# Nanobody replacements against CarH

The target is the HTH-type transcriptional repressor CarH from Myxococcus xanthus.

Target sequence: MAERTYRINIAAELAGVRVELIRAWERRYGVLTPRRTPAGYRAYTDRDVAVLKQLKRLTDEGVAISEAAKLLPQLMEGLEAEVAGRGASQDARPHAETWRESMLAATQAYDQPRVSDVLDEVLAALPPLKAFDEVLAPLLCDVGERWESGTLTVAQEHLVSQMVRARLVSLLHAAPLGRHRHGVLACFPEEEHEMGLLGAALRLRHLGVRVTLLGQRVPAEDLGRAVLALRPDFVGLSTVASRSAEDFEDTLTRLRQALPRGLPVWVGGAAARSHQAVCERLAVHVFQGEEDWDRLAGT

Starting nanobody, numbered sequentially along the chain: QLQLVESGGGLVQPGGSLRLSCAASGFDFSNYAMSWVRQPHGKGLEYIALISHKSGKTIYSDSVKGRFTISRDNAKNTLYLQMNSLKPEDTAMYYCARDKWYWYREAMDHKGQGTQVTVSS

In silico complex, binder last:
Amino acid sequence: MAERTYRINIAAELAGVRVELIRAWERRYGVLTPRRTPAGYRAYTDRDVAVLKQLKRLTDEGVAISEAAKLLPQLMEGLEAEVAGRGASQDARPHAETWRESMLAATQAYDQPRVSDVLDEVLAALPPLKAFDEVLAPLLCDVGERWESGTLTVAQEHLVSQMVRARLVSLLHAAPLGRHRHGVLACFPEEEHEMGLLGAALRLRHLGVRVTLLGQRVPAEDLGRAVLALRPDFVGLSTVASRSAEDFEDTLTRLRQALPRGLPVWVGGAAARSHQAVCERLAVHVFQGEEDWDRLAGT
Amino acid sequence: QLQLVESGGGLVQPGGSLRLSCAASGFDFSNYAMSWVRQPHGKGLEYIALISHKSGKTIYSDSVKGRFTISRDNAKNTLYLQMNSLKPEDTAMYYCARDKWYWYREAMDHKGQGTQVTVSS
């Protein structure tokens, strides 16, 4: 329902036009009339970005900006008529799938600027948790599966996961600090997959939980020392990689023994689901679904 | 509105087979991982299988690995569970569930009404 808008530097990136040039075109030729937010900054729409792209294309082709501005009304009128005629549900696919397809294609081509552009569009259009749930996590899953099957290289997988990780860390830093419970989050020892843990941290922060994120490769003894110093309300553990029942039980036993007996311990991830009986025997909660977020957050 | 409707349950002898289906509507099915969970009478929910949104990855609980196969048809918005070599301990209400990407696909946010599977000698 709400029209998607961008700040000037995002609009500049989307259109391939420097910020100072956007300001000069706006001021001198009146080709844009962006609205202002209550905070006072300019908000650029998808139409404004389309205008900037047309001006960039024409000026790159050698058309003087004054002449490009004169051509713009007819070009935009035609584009708007086409969009209106096609907007009658011709393409009913969700935006999330379109964004993921664009990023995957860009990843296959090693087109880092294009991956960045789409990521910025996603994060400008969706709240952080919806962006993670509907776009970023499914993309990472698809990329991982294609890497395992051999249809993407390690370099392609690393390119997109590094860029997604950077955005998740940024979202986490911008999230509320949380004030009413304290969770310590870590991966299982030797677990290298942290993206789910970052997603859990982001979710908990938005539920008002204070999160200490220890990340990957934390030995059980070191986790125990951290917990004794921090005195959290719970520990959240992530395990994704496949493990035998014996290895899982040995590892979880060491973790449980390193932690205070009465401290709630939660485990999420694919391996935890596969070994639910082990978790029950060790008095460790398996994260099962949406209602468990409220239990973790104490709400 | 979001709906998940399970079918294909019934009474079967030990060693037999059943195929469960789940018709999904009210959301973009191809955008979500899907799972089967079960609840034996008087017990809690047990995850049994999960399939990624594009069918590239499947995960099974230890209790069903090698006997059950999860699959999906995104064109038909349908999830399936093929259950072979059924045992009396497989007797349970079986639910289709939509998963979210918390902790890499471990969180169910919606489930259906269920279909009963009874394995009786």

The structures and outcomes here are computed rather than measured, so read every effect on binding as a prediction.

## Ala107Ser

Ala107, in the binder's CDR3 loop, rests against target Phe287 and Gly289, and serine adds a hydroxyl to it. In summary, Ala107Ser is predicted to be a neutral change.

Ser107 keeps the Phe287 contact, loses Gly289 and finds no hydrogen-bond partner on the target, so the hydroxyl seems to offer little. The starting design remains the parent sequence, the best so far and the basis for the next mutant.

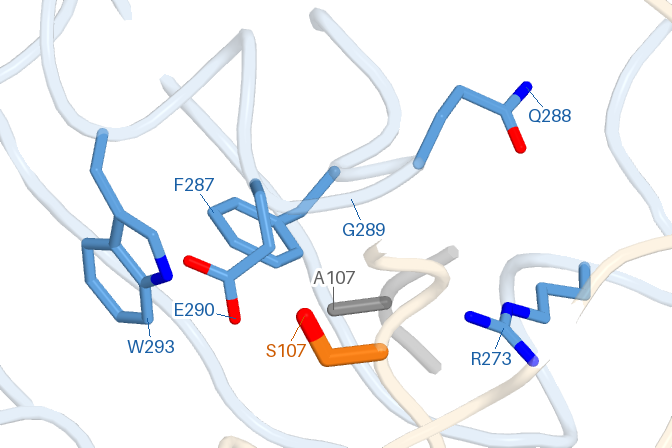
Ala107Ser near target Phe287 and Gly289, with the old side chain gray, the new one orange and target residues blue. The close-ups each come from a single predicted structure, whose polar contacts are dashed; the discussion ignores those that don't recur across predictions.

## Ala107Asn

This mutant places a polar amide where the same alanine meets target Phe287 and Gly289. The Ala107Asn variant is predicted to leave the binder about as able to bind as before.

Asn107 keeps both contacts, reaches target Trp293 and hydrogen-bonds to it and to Glu290. Those bonds may only repay the cost of stripping water from the amide. The parent sequence stays.

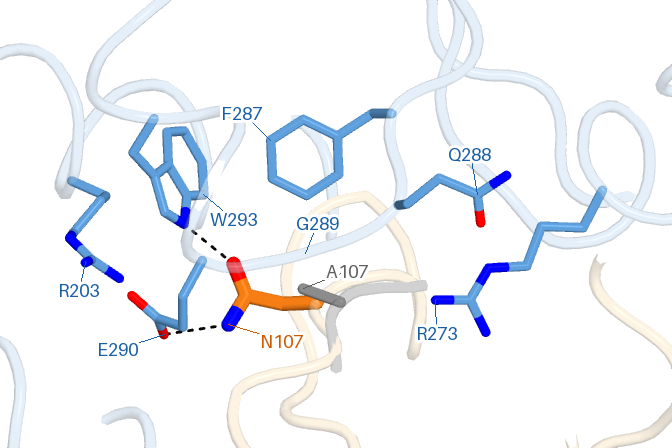
Ala107Asn with target Phe287, Gly289, Glu290 and Trp293.

## Trp101Leu

Binder Trp101, also in CDR3, lies across Ala137, Pro138 and Cys141 on a target helix. Leucine is smaller but still hydrophobic. Its modelled target engagement is comparable to that of the parent sequence.

Of those three partners, Leu101 retains only Cys141. The pose shifts, and binder Asn31 gains a hydrogen bond to target Glu97, so adjustments elsewhere may offset the lost packing. Leucine is not carried forward.

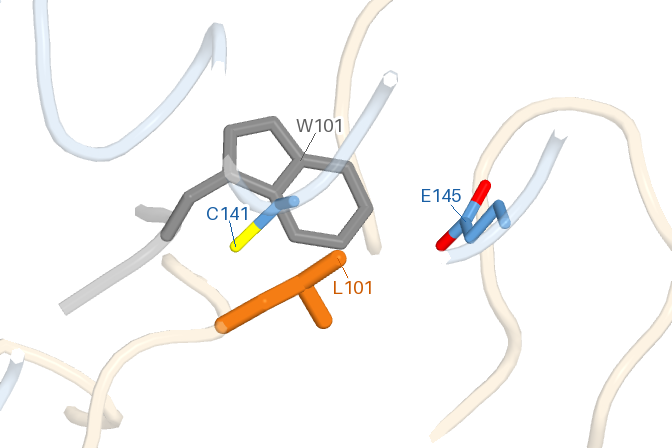
Trp101Leu near target Cys141 and Glu145, with the old binder laid onto the new pose.

## Ala107Gly

Glycine removes the methyl group from binder Ala107, next to target Phe287 and Gly289. My expectation is that Ala107Gly strengthens binding slightly.

Gly107 only grazes target Arg273, Phe287, Gln288 and Gly289, so extra packing here cannot explain the gain. Glycine's backbone freedom may let the loop settle more comfortably. This mutant becomes the parent sequence.

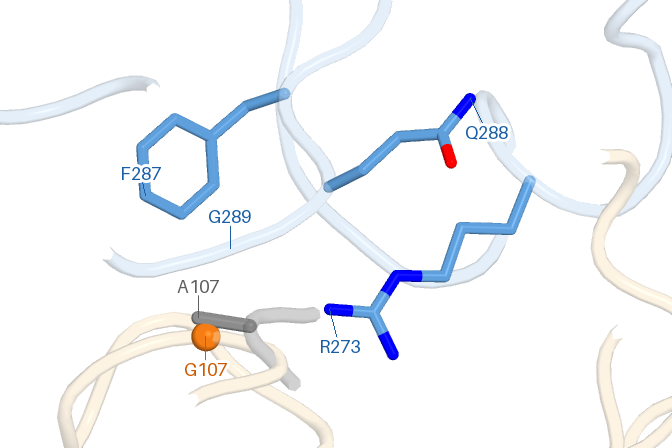
Ala107Gly beside target Arg273, Phe287, Gln288 and Gly289.

## Met108Ser

Binder Met108 leans on target Gln288 and makes backbone-to-backbone hydrogen bonds with Gln288 and Glu290. With the short, polar serine in its place, the binder's grip is predicted to stay about the same.

Ser108 keeps only the backbone bond to Gln288, while a shift in pose brings binder Leu50 against target Arg273. The methionine side chain therefore looks dispensable. The parent sequence is unchanged.

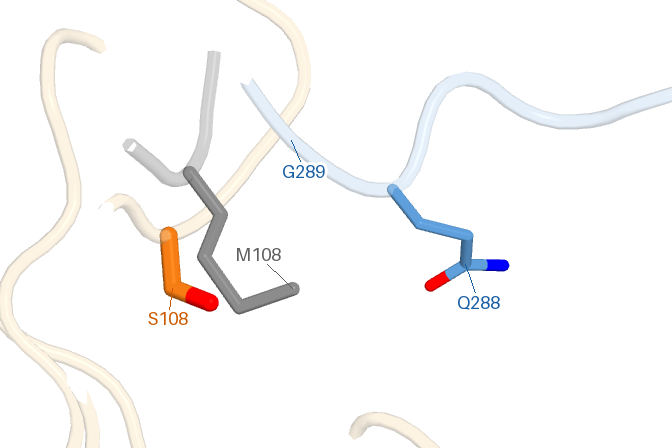
Met108Ser with target Gln288 and Gly289.

## Gly107His

Histidine puts a ring on binder position 107, where glycine brushes target Arg273 and the loop from Phe287 to Gly289. In short, Gly107His is a predicted setback.

The mutant cannot be placed on the target with confidence, leaving no reliable contacts to interpret. One possibility is that the ring is too bulky for a spot that tolerates serine and asparagine. Gly107 stays.

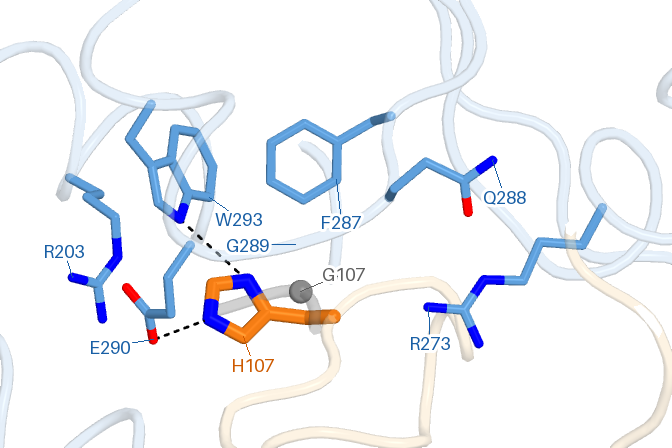
Gly107His with target Arg273, Phe287, Glu290 and Trp293.

## Lys57His

In the binder's CDR2, Lys57 forms a salt bridge with target Glu148. Histidine is shorter and mostly uncharged. The Lys57His variant is expected to bind about as well as the parent sequence.

The bridge disappears, but His57 settles against target Glu145 and makes a backbone hydrogen bond to it. In the shifted pose, binder Lys54 gains a salt bridge to target Asp142, which may compensate. The replacement is not kept.

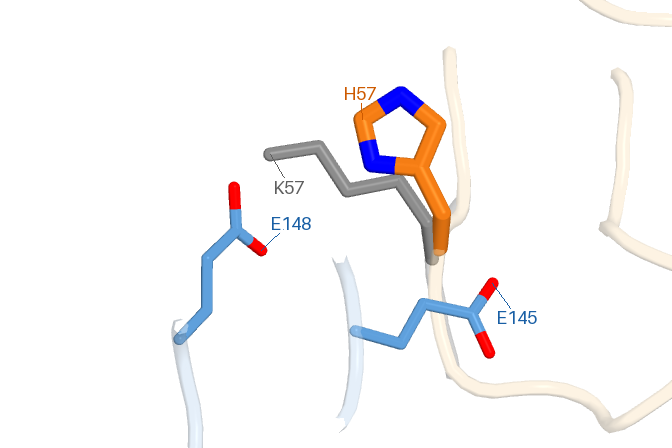
Lys57His near target Glu145 and Glu148.

## Glu106Gly

In the parent sequence, CDR3 residue Glu106 has no consistent contact with the target. Glycine removes both its bulk and its charge. Predicted target engagement is greatly improved.

Gly106 itself only skims target Arg273 and Phe287, but its neighbours adjust. Binder Trp101 now meets target Asp133, binder Tyr102 presses on target Glu290, and binder Tyr104 trades packing on target Gly196 for a hydrogen bond to the backbone of Leu140. A more flexible loop, rid of a charge with no steady target partner, probably seats its aromatic residues better. Gly106 joins Gly107 in the parent sequence.

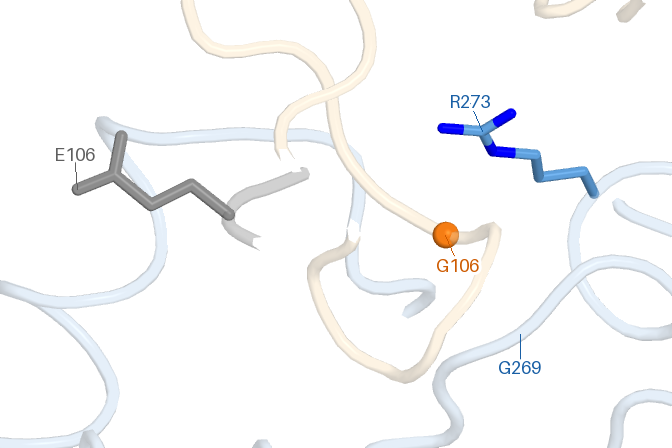
Glu106Gly near target Gly269 and Arg273, with the old binder laid onto the new pose.

## Lys54Arg/Gly107Gln

Binder Lys54 now pairs with target Glu97, while binder Gly107 sits lightly beside the target's Phe287 loop. Arginine preserves the charge at the first site, and glutamine adds a long polar side chain at the second. I expect this pair to weaken binding sharply.

Arg54 bridges to target Glu97 and Asp142 but approaches the positive Arg100. Gln107 contacts target Phe287 and hydrogen-bonds to Glu290, while binder Lys57 loses its bridge to target Glu148. Bulk at 107 is a plausible culprit given the histidine mutant, though the two replacements cannot be separated. Neither is kept.

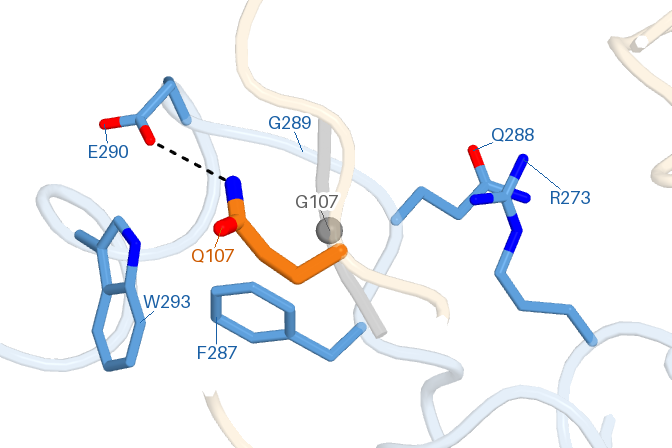
Gly107Gln with target Phe287, Glu290 and Trp293.

## Trp101Phe/Arg105Val

Binder Trp101 covers target Asp133, Ala137, Pro138 and Cys141, and binder Arg105 touches Cys141 and forms a salt bridge with target Glu145. Both replacements are smaller, and valine is uncharged. The predicted outcome is essentially no change in affinity.

Phe101 holds only Pro138, while Val105 lies against target Gly196 and Phe287. That new nonpolar contact may balance the losses along the helix. The parent sequence stands.

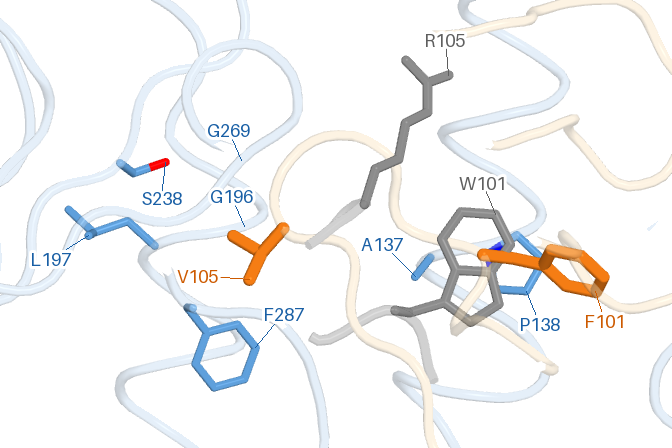
Trp101Phe/Arg105Val with target Ala137, Pro138, Gly196 and Phe287.

## Leu50Asp/Trp101Tyr

Leu50, at the edge of the binder's CDR2, scarcely reaches target Arg273, and binder Trp101 spans target Asp133, Ala137, Pro138 and Cys141. Provided both aspartate and tyrosine are present, the binder's hold is predicted to tighten.

Asp50 forms a salt bridge with Arg273, and Tyr101 keeps all of tryptophan's partners except Asp133. Binder Ser55 also gains a hydrogen bond to target Glu145. Giving the arginine an opposite charge is an appealing explanation, but neither replacement is tested alone. Both enter the parent sequence.

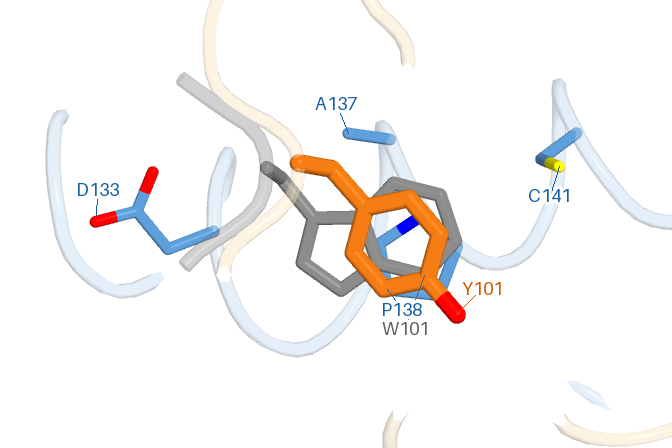
Trp101Tyr beside target Asp133, Ala137, Pro138 and Cys141.

## Tyr101Trp/Asp109Tyr

This mutant restores tryptophan where binder Tyr101 meets target Ala137, Pro138 and Cys141. It also swaps binder Asp109, in marginal contact with target Glu290, for an aromatic residue. In sum, the pair is a large predicted setback.

Trp101 touches the same three residues, and Tyr109 merely brushes target Glu134. Elsewhere, binder Asn31 and Leu45 lose hydrogen bonds to target Arg100 and Gln276 respectively, although other bonds form. Since earlier parent sequences accommodate Trp101, Tyr109 is suspect, but the contacts do not settle the cause. Both replacements are dropped.

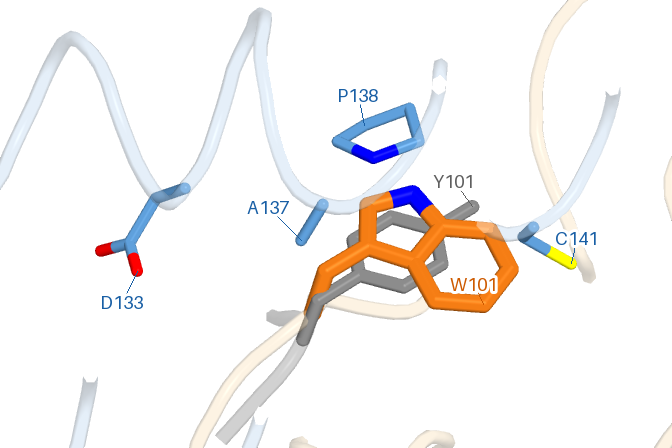
Tyr101Trp beside target Asp133, Ala137, Pro138 and Cys141.

## Gly106Tyr

Binder Gly106 makes only glancing contact with target Arg273 and Phe287, and tyrosine gives it a large ring. The Gly106Tyr variant is predicted to leave the binder far less able to bind.

Tyr106 makes a backbone hydrogen bond to Arg273, but its ring finds no target surface to rest on. Binder Asn31 and Ser52 lose their bonds to target Arg100 and Glu145. With glutamate and tyrosine both far behind glycine, the loop probably needs flexibility or space here. Gly106 stays.

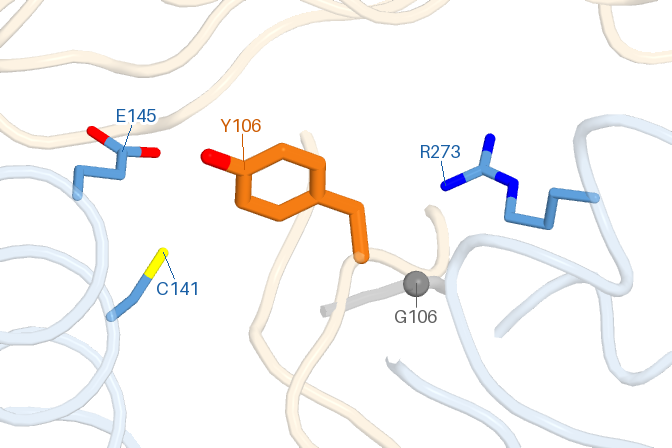
Gly106Tyr with target Cys141, Glu145 and Arg273.

## Gly107Tyr

The same ring now replaces binder Gly107, which skims target Arg273, Phe287, Gln288 and Gly289. Modelled target engagement is greatly reduced relative to the parent sequence.

Tyr107 lies along the target from Phe287 to Glu290 and hydrogen-bonds to Glu290. However, the pose shifts, and the binder loses hydrogen bonds to target Arg100 and Gln276. A large residue here seems to win local contacts at the expense of the wider fit. The replacement is not kept.

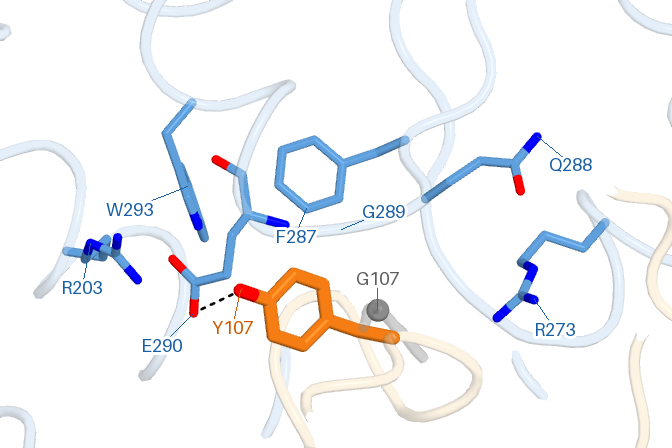
Gly107Tyr with target Phe287, Gln288, Gly289 and Glu290.

## Leu50Asp/Trp101Tyr/Glu106Gly/Ala107Gly

The best design in the series carries these four replacements. It is predicted to bind far better than the start, and its interface is modelled with confidence.

Final sequence: QLQLVESGGGLVQPGGSLRLSCAASGFDFSNYAMSWVRQPHGKGLEYIADISHKSGKTIYSDSVKGRFTISRDNAKNTLYLQMNSLKPEDTAMYYCARDKYYWYRGGMDHKGQGTQVTVSS

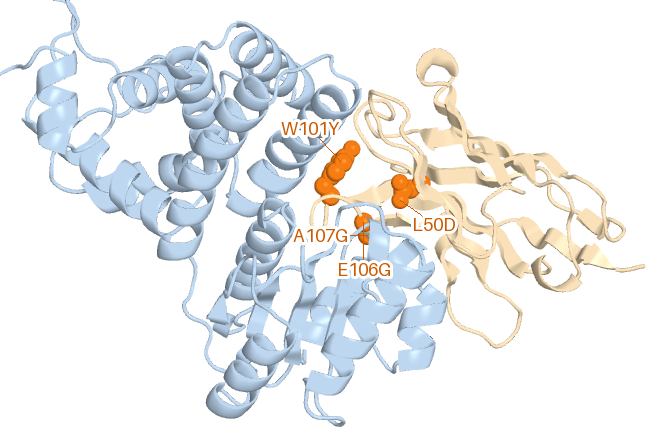
The whole final complex, with the target pale blue, the binder pale orange and side chains that differ from the start as orange spheres.

## What CarH wants from a binder

The predictions favor a CDR3 rich in aromatic residues. Binder Tyr102 and Trp103 share target Phe287 and Trp293, while binder Tyr104 sits against target Leu140, Cys141 and Val240. None of the three is varied, so their importance is inferred from contacts. Binder position 101 is forgiving, accepting aromatic rings or leucine.

The favored design also complements the target's charges. Binder Asp50 and Asp99 pair with target Arg273, and binder Lys54, Lys57, Lys100 and Arg105 pair with target Glu97, Glu148, Asp133 and Glu145 respectively, though the bridges from 57 and 105 appear replaceable. Backbone hydrogen bonds from binder Leu45, Tyr47, Tyr60, Asp62 and Met108 extend the interface.

Most clearly, the predictions favor glycine at binder positions 106 and 107, strongly at the first and slightly at the second. They argue against glutamate or tyrosine at 106 and large side chains at 107, even ones that add hydrogen bonds, and more tentatively against tyrosine at 109.